Side-chain replacements in a nanobody designed against a UPF0147 protein

The target is UPF0147 protein MA03_06815 from Thermofilaceae.

Target sequence: MAQEMAPQVRTAIEILKQIADDRGVPRNIRRVATEAIEILMDNKMSTGLRAATVISKLDEVSTDPNMPLFARTKIWQVTSLLEQVKD

Starting nanobody, numbered sequentially along its chain: QVQLVESGGGLVQAGGSLRLSCAASGRDDGVIAMGWFRQAQGKEREFVATIRLFLGSTYYTNSVKGRFTISRDDATNTVYLQMNSLKPEDTAIYYCAAFDVLYGNYGYGPENFAYWGQGTQVTVSS

Structure prediction before any mutation:
């Protein structure tokens, strides 16, 4: 499995786990992070489609005024990593 | 912190059907998939079926495709395995399992599932 997953996707998942596990992050934002991980692990989609879908999902949540700055920074890092992913 | 309780196992004649249930309770913050594994006497535990909880995608081992259907009821947080056209080789202890991203590697192998039920016996007589 490790050789089947792009490094950028693996790193994105690790950052998303930090959001999902952080009790200082509101529950709705933690849920977005866990759903993003599910998408990134979906073998029925191409890697590029997984990345594009997650970028769109994270962009939608980025307007939430209740998002802590540290979580926003991590979401930006995930988006930057996933923008590097090509089919 | 997720508890899984299986039910629905039993003895059935070849060609018959059974429906297994797995009720999940407790904290599910990181759970993104649930599924069924089975272990026949003297064999290693093997994958049967999984369902992804957000996307709804389902996956089956080849030997059960067309005969088994995994499904989910969000309202009761319960996953089902409908087993039709049962064969003696389906005889095994069936385990419900849940995948938690917080303990996760990057795949859905049995070694990566964090939570397991106690198992329910399915016996298919010829």
């Amino acid at each position: 499995m490790a050789q089947e997953m792009a490094p950028q996707v693996r790193t994105a998942i690790e950052i998303l786990k930090q959001i999902a596990d952080d009790r200082g992050v509101p529950r709705n934002i933690r849920r977005v992070a866990t759903e993003a991980i599910e998408i990134l692990m979906d073998n029925k989609m191409s890697t590029g489609l997984r990345a594009a879908t997650v970028i769109s999902k994270l962009d939608e949540v980025s307007t939430d005024p209740n998002m802590p700055l540290f979580a926003r920074t991590k979401i930006w890092q995930v988006t930057s990593l996933l923008e590097q992913v090509k089919d | 912190q997720v508890q899984l309780v299986e039910s629905g196992g039993g003895l059935v004649q070849a060609g018959g059907s059974l429906r297994l249930s797995c009720a999940a309770s407790g904290r599910d913050d990181g759970v993104i998939a649930m599924g069924w594994f089975r272990q026949a006497q003297g064999k290693e535990r093997e994958f049967v079926a999984t369902i992804r909880l957000f996307l709804g995608s389902t996956y089956y081992t080849n030997s059960v495709k067309g005969r088994f259907t995994i499904s989910r009821d969000d309202a009761t947080n319960t996953v089902y395995l409908q087993m039709n056209s049962l064969k003696p080789e389906d005889t095994a202890i069936y385990y419900c399992a849940a995948f938690d991203v917080l303990y996760g590697n990057y795949g859905y192998g049995p070694e990566n599932f964090a939570y397991w039920g106690q198992g329910t016996q399915v016996t298919v007589s010829s």

All structures and binding outcomes here come from computation, and none has been measured.

1. Problem: If we put glutamate in place of the binder's Asp29, in CDR1, do we lose predicted affinity? Solution: No, we gain it, and this mutant becomes the reference, the best design so far. Both acids form salt bridges with target Arg27 and Arg30. Glutamate's extra reach may ease the pairing, but the contacts themselves do not explain the gain.

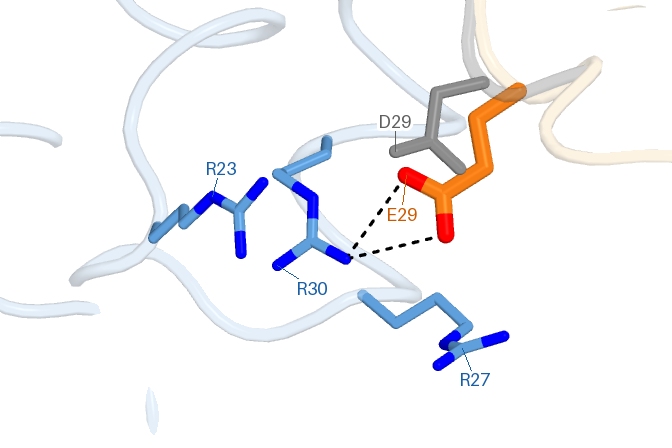
Glutamate (orange) in place of binder Asp29 (gray), with target Arg23, Arg27 and Arg30 (blue). These views use one predicted model apiece and draw its polar contacts as dashes; the description keeps to bonds found in a majority of the models.

2. Problem: Does phenylalanine in place of Leu53, in CDR2, make a better or a worse binder? Solution: A better one, by prediction, and the reference now carries both Glu29 and Phe53. Old and new side chains alike only graze target Glu38, so the cause is unclear.

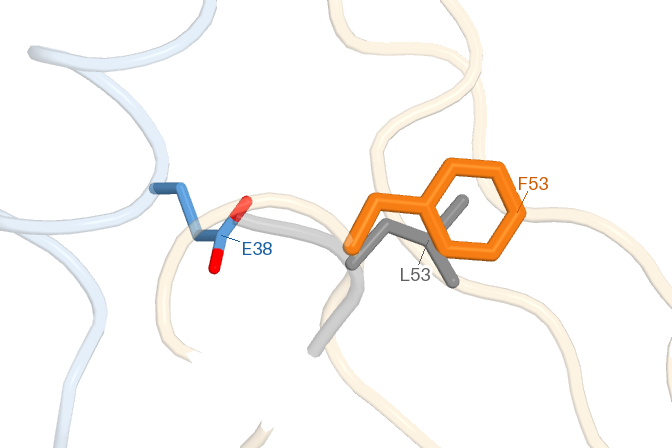
Phenylalanine in place of binder Leu53, with target Glu38.

3. Problem: Which way does computed affinity move with histidine in place of Ile32, in CDR1? Solution: Sharply downward. Isoleucine rests against target Thr34 and Glu38, whereas the mutant cannot be placed reliably on the target. A flat ring may fit poorly where a branched aliphatic chain sits.

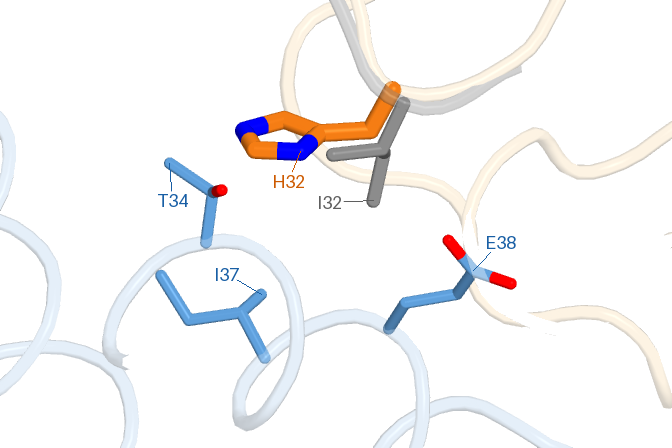
Histidine in place of binder Ile32, overlaid on the reference pose, with target Thr34, Ile37 and Glu38.

4. Problem: Is predicted binding preserved with arginine in place of Tyr108, in CDR3? Solution: No, it is greatly reduced. Tyrosine lies against target Met41, while arginine finds no lasting partner. Binder Tyr106 picks up Met41, but binder Gly104 loses its backbone hydrogen bond to target Lys17. The methionine probably favors an aromatic face over a charged chain.

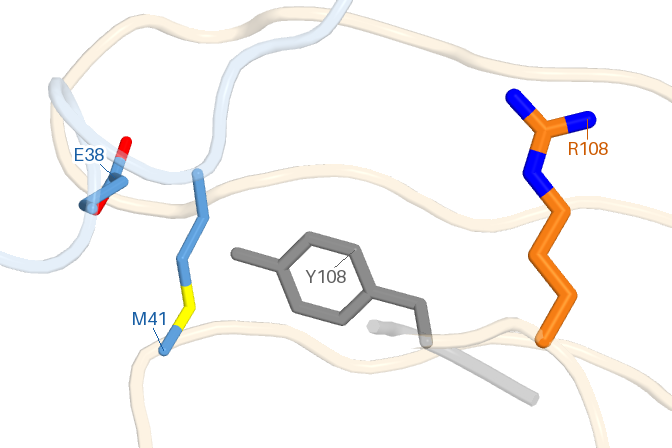
Arginine in place of binder Tyr108, with target Glu38 and Met41.

5. Problem: Rate phenylalanine in place of the binder's Ile32: helps, hurts, or neutral? Solution: It hurts predicted binding badly. As with histidine, no dependable pose emerges. Since polar and nonpolar rings both fare poorly, the spot beside target Thr34 and Glu38 seems sensitive to shape.

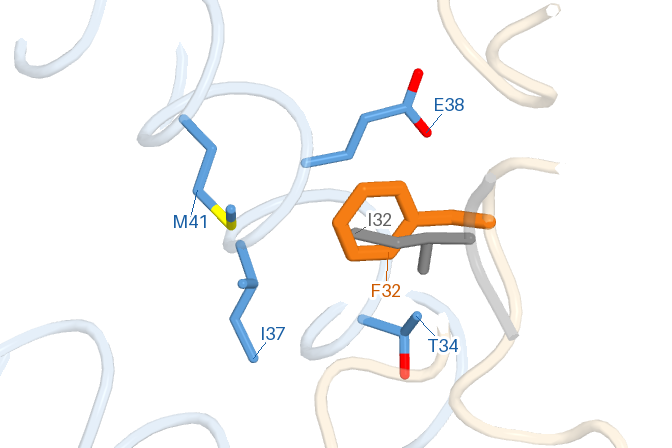
Phenylalanine in place of binder Ile32, with target Thr34, Ile37, Glu38 and Met41.

6. Problem: If we put phenylalanine in place of Arg52, in CDR2, do we lose predicted affinity? Solution: No, it is about the same, and the reference keeps arginine. The ring retains contact with target Glu38 and adds Met41, suggesting that the positive charge is dispensable. Gains and losses elsewhere may cancel: binder Tyr59 reaches target Asn43, while binder Ile32 leaves target Thr34.

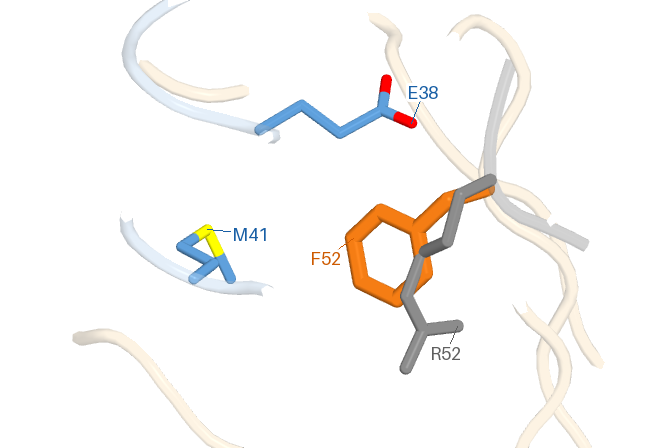
Phenylalanine in place of binder Arg52, with target Glu38 and Met41.

7. Problem: Is the binder better or worse with tyrosine in place of Leu55, in CDR2? Solution: Much worse, by prediction. Leucine nestles against target Glu38, Ile39 and Asp42. Tyrosine keeps the backbone hydrogen bond to Glu38 but packs only against Ile39, which binder Phe54 no longer touches. The larger ring may disturb a close fit.

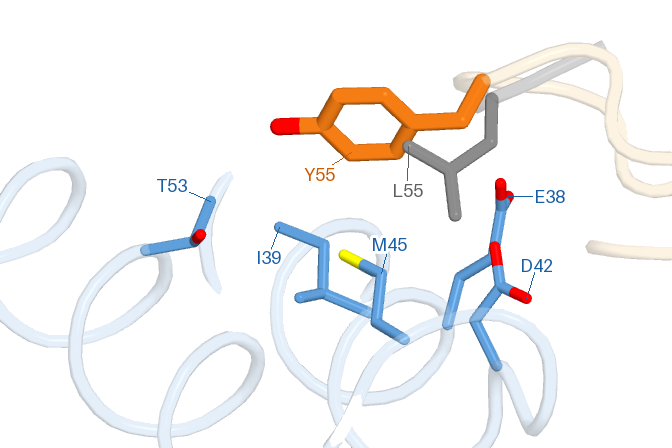
Tyrosine in place of binder Leu55, with target Glu38, Ile39, Asp42, Met45 and Thr53.

8. Problem: Which direction does modelled affinity take with valine in place of Phe54, in CDR2? Solution: Steeply downward. Phenylalanine covers target Glu35 and Ile39, and its backbone hydrogen-bonds to Glu38. Valine touches these residues but loses the bond, and its smaller side chain probably buries less of the helix surface.

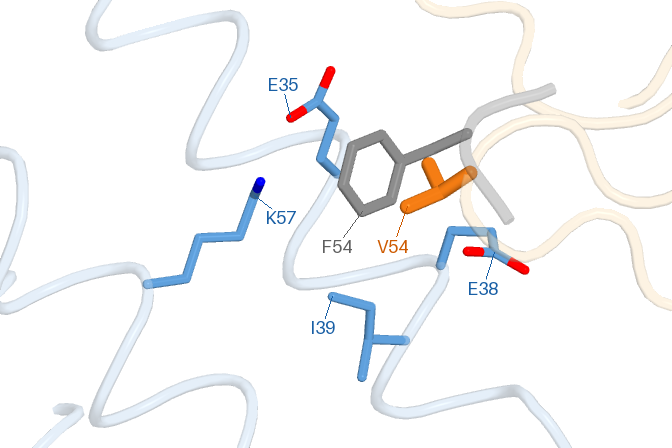
Valine in place of binder Phe54, with target Glu35, Glu38, Ile39 and Lys57.

9. Problem: Is predicted binding preserved with glutamate in place of Ser57, in CDR2? Solution: Yes, essentially, though the reference retains serine. Serine only brushes target Asp42, and glutamate brings a like charge near it. A flexible side chain at the interface's edge may be able to soften that repulsion.

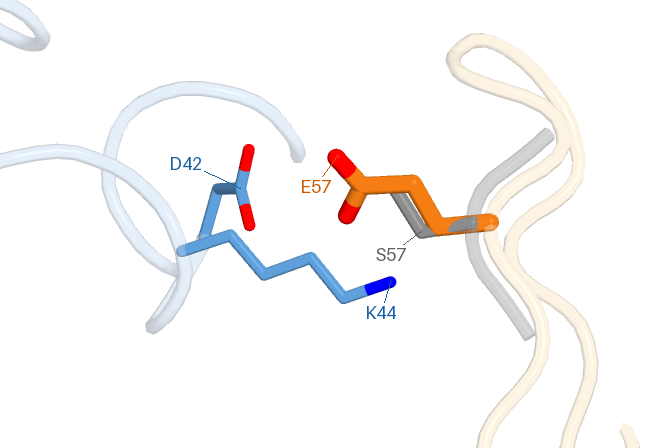
Glutamate in place of binder Ser57, with target Asp42 and Lys44.

10. Problem: Does asparagine in place of Gly56, in CDR2, help, hurt, or do neither? Solution: The prediction is neutral, and glycine stays. Both residues make only glancing contact with target Glu38. Asparagine can adopt some backbone shapes typical of glycine, which may explain the tolerance.

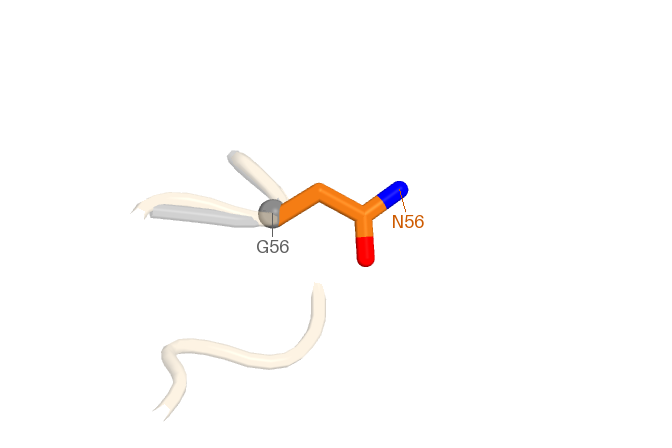
Asparagine in place of binder Gly56.

11. Problem: If we put proline in place of the binder's Tyr108, do we lose computed affinity? Solution: Yes, it falls a long way. Proline does not maintain the contact with target Met41. Binder Tyr106 takes it up but loses target Arg10 and its hydrogen bond to Glu14. Besides removing the aromatic face, proline may reshape CDR3.

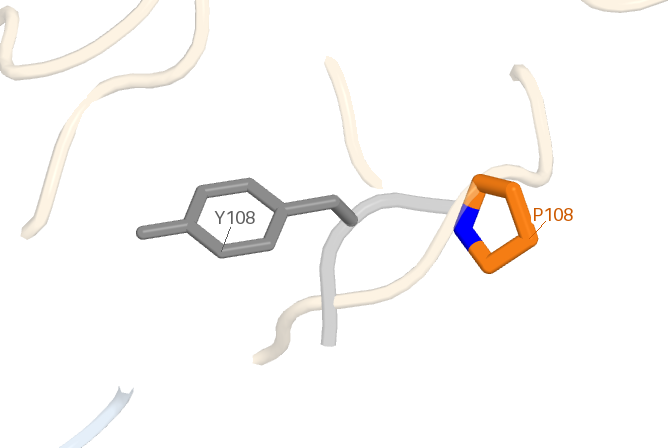
Proline in place of binder Tyr108, with the reference overlaid on the mutant's pose.

12. Problem: Does serine in place of Tyr59, in CDR2, give a better or a worse binder? Solution: A worse one, as modelled. Tyrosine hydrogen-bonds to target Asp42 and leans on Lys44, whereas serine merely skims Lys44. It still has a hydroxyl but apparently lacks the reach to use it.

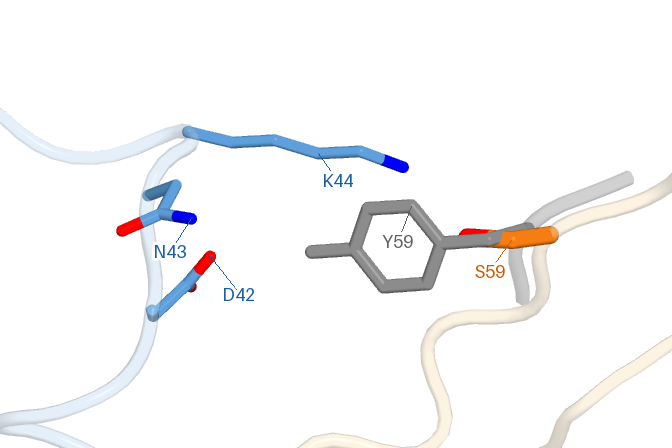
Serine in place of binder Tyr59, with target Asp42, Asn43 and Lys44.

13. Problem: Where does predicted affinity go with arginine in place of Gly104, in CDR3? Solution: Far downward. Glycine's backbone hydrogen-bonds to target Lys17, while arginine holds no consistent contact. The loop may need glycine's flexibility here, and a positive charge is probably unwelcome near lysine.

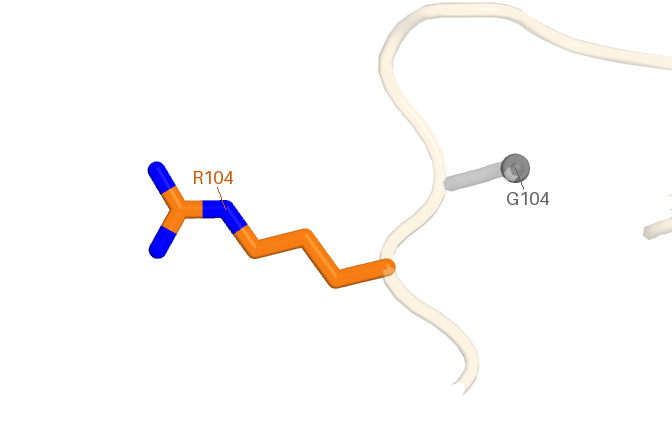
Arginine in place of binder Gly104, with the reference overlaid on the mutant's pose.

14. Problem: Is computed binding preserved with tryptophan in place of Leu102, in CDR3? Solution: No, it is reduced. Leucine touches target Asp21, and tryptophan extends this to Lys17 and Ala20. The broader contact does not explain the loss, though the bulky ring may strain the fit.

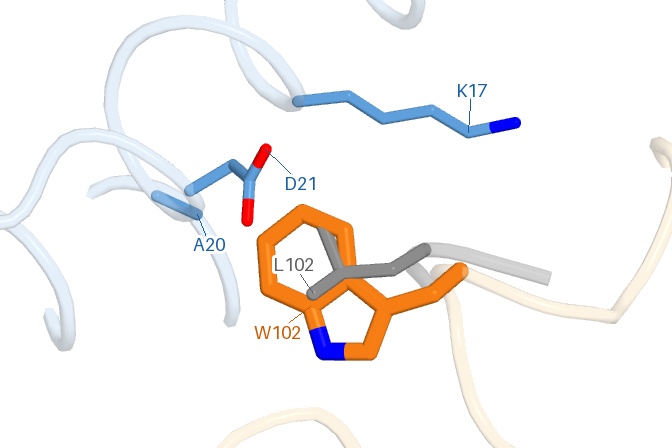
Tryptophan in place of binder Leu102, with target Lys17, Ala20 and Asp21.

15. Problem: Rate glutamate in place of Val101, in CDR3: helps, hurts, or neutral? Solution: It hurts severely in the prediction. Valine makes a hydrophobic contact with target Ile37, and the mutant has no trustworthy placement. Burying a charge against isoleucine is likely costly.

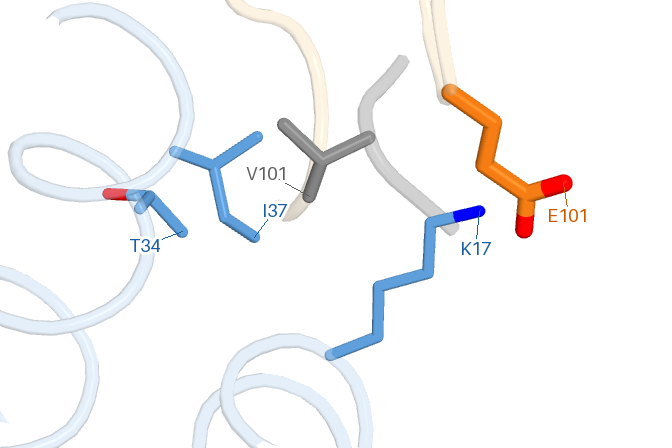
Glutamate in place of binder Val101, overlaid on the reference pose, with target Lys17, Thr34 and Ile37.

16. Problem: If we put isoleucine in place of Asn105, in CDR3, do we lose modelled affinity? Solution: Yes, a great deal. Asparagine only grazes target Met41, and isoleucine has no persistent contact. Binder Val101 and Leu102 even gain target Thr34 and Ala20, respectively. The contacts leave the drop unexplained; asparagine may support the loop's shape.

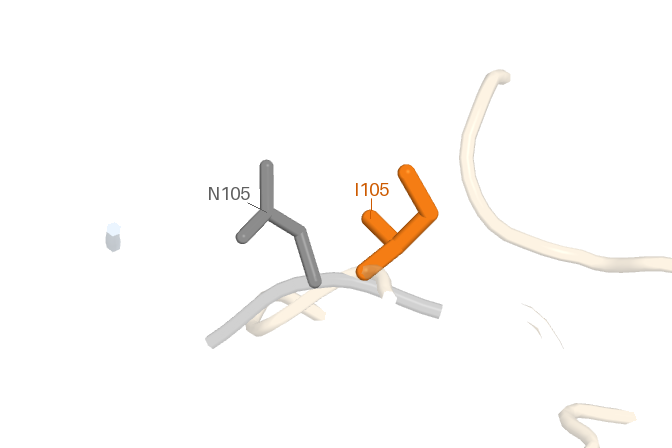
Isoleucine in place of binder Asn105.

17. Problem: Is the binder better or worse with aspartate in place of its Tyr108? Solution: It is predicted to be far worse. Contact with target Met41 disappears at this position, and binder Ile32 loses target Thr34. Arginine, proline and aspartate all give up the methionine, suggesting that tyrosine's ring matters.

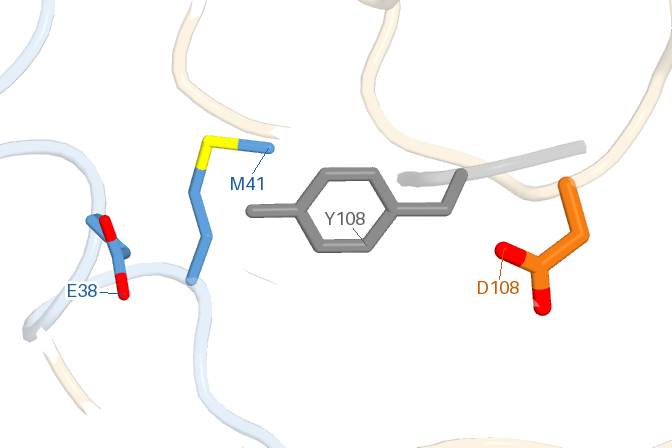
Aspartate in place of binder Tyr108, with target Glu38 and Met41.

18. Problem: Which way does computed affinity move with aspartate back in place of the binder's Glu29? Solution: It stays about level, and the reference keeps glutamate. Either acid forms a salt bridge with target Arg30. With Phe53 present, glutamate's earlier advantage does not reappear, so any preference for the longer chain is uncertain.

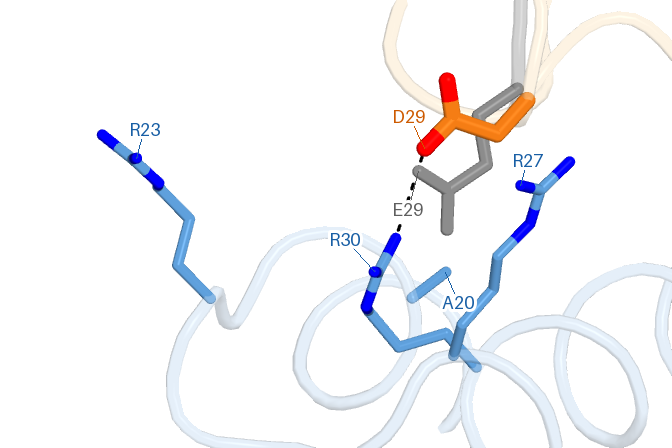
Aspartate in place of binder Glu29, with target Ala20, Arg23, Arg27 and Arg30.

19. Problem: Is predicted binding preserved with aspartate in place of the binder's Leu55? Solution: No, it is heavily reduced, and the pose becomes uncertain. Leucine's partners are target Ile39 and the acidic Glu38 and Asp42, unpromising company for a negative charge. Together with tyrosine, this points to a need for a medium-sized nonpolar side chain.

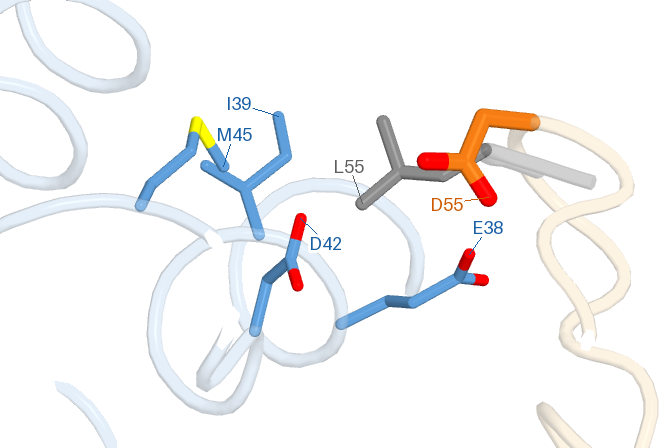
Aspartate in place of binder Leu55, overlaid on the reference pose, with target Glu38, Ile39, Asp42 and Met45.

The best design overall has glutamate in place of Asp29 and phenylalanine in place of Leu53. It is predicted to bind far better than the starting nanobody, with a confidently modelled interface.

Final sequence: QVQLVESGGGLVQAGGSLRLSCAASGRDEGVIAMGWFRQAQGKEREFVATIRFFLGSTYYTNSVKGRFTISRDDATNTVYLQMNSLKPEDTAIYYCAAFDVLYGNYGYGPENFAYWGQGTQVTVSS

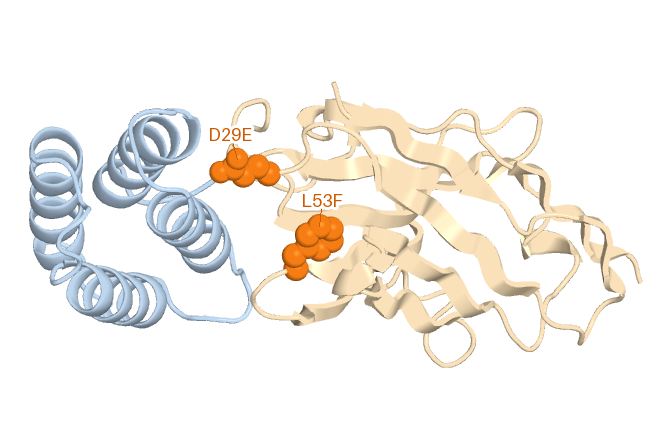
The final complex, with the target pale blue, the binder pale orange and the replaced side chains as orange spheres.

What does this target want from a binder? The predictions favor close-fitting, largely nonpolar side chains along the target helix from Thr34 to Met41: binder Ile32 against Thr34 and Glu38, Val101 against Ile37, Phe54 and Leu55 against Ile39, and Tyr108 against Met41. Binder Phe99 also meets Met41, and Tyr106 engages target Met5, Arg10, Ile13 and Glu14, though neither is varied here.

Around this core, the predictions favor an acid at binder position 29 for target Arg30, Tyr59 for target Asp42 and Lys44, and Gly104 for target Lys17. They also prefer Phe53 and Asn105, for less evident reasons, while binder positions 52, 56 and 57 tolerate the replacements tried. They disfavor charges at binder positions 55, 101, 104 and 108, rings at 32 and 55, tryptophan at 102, proline at 108, and smaller side chains at 54 and 59.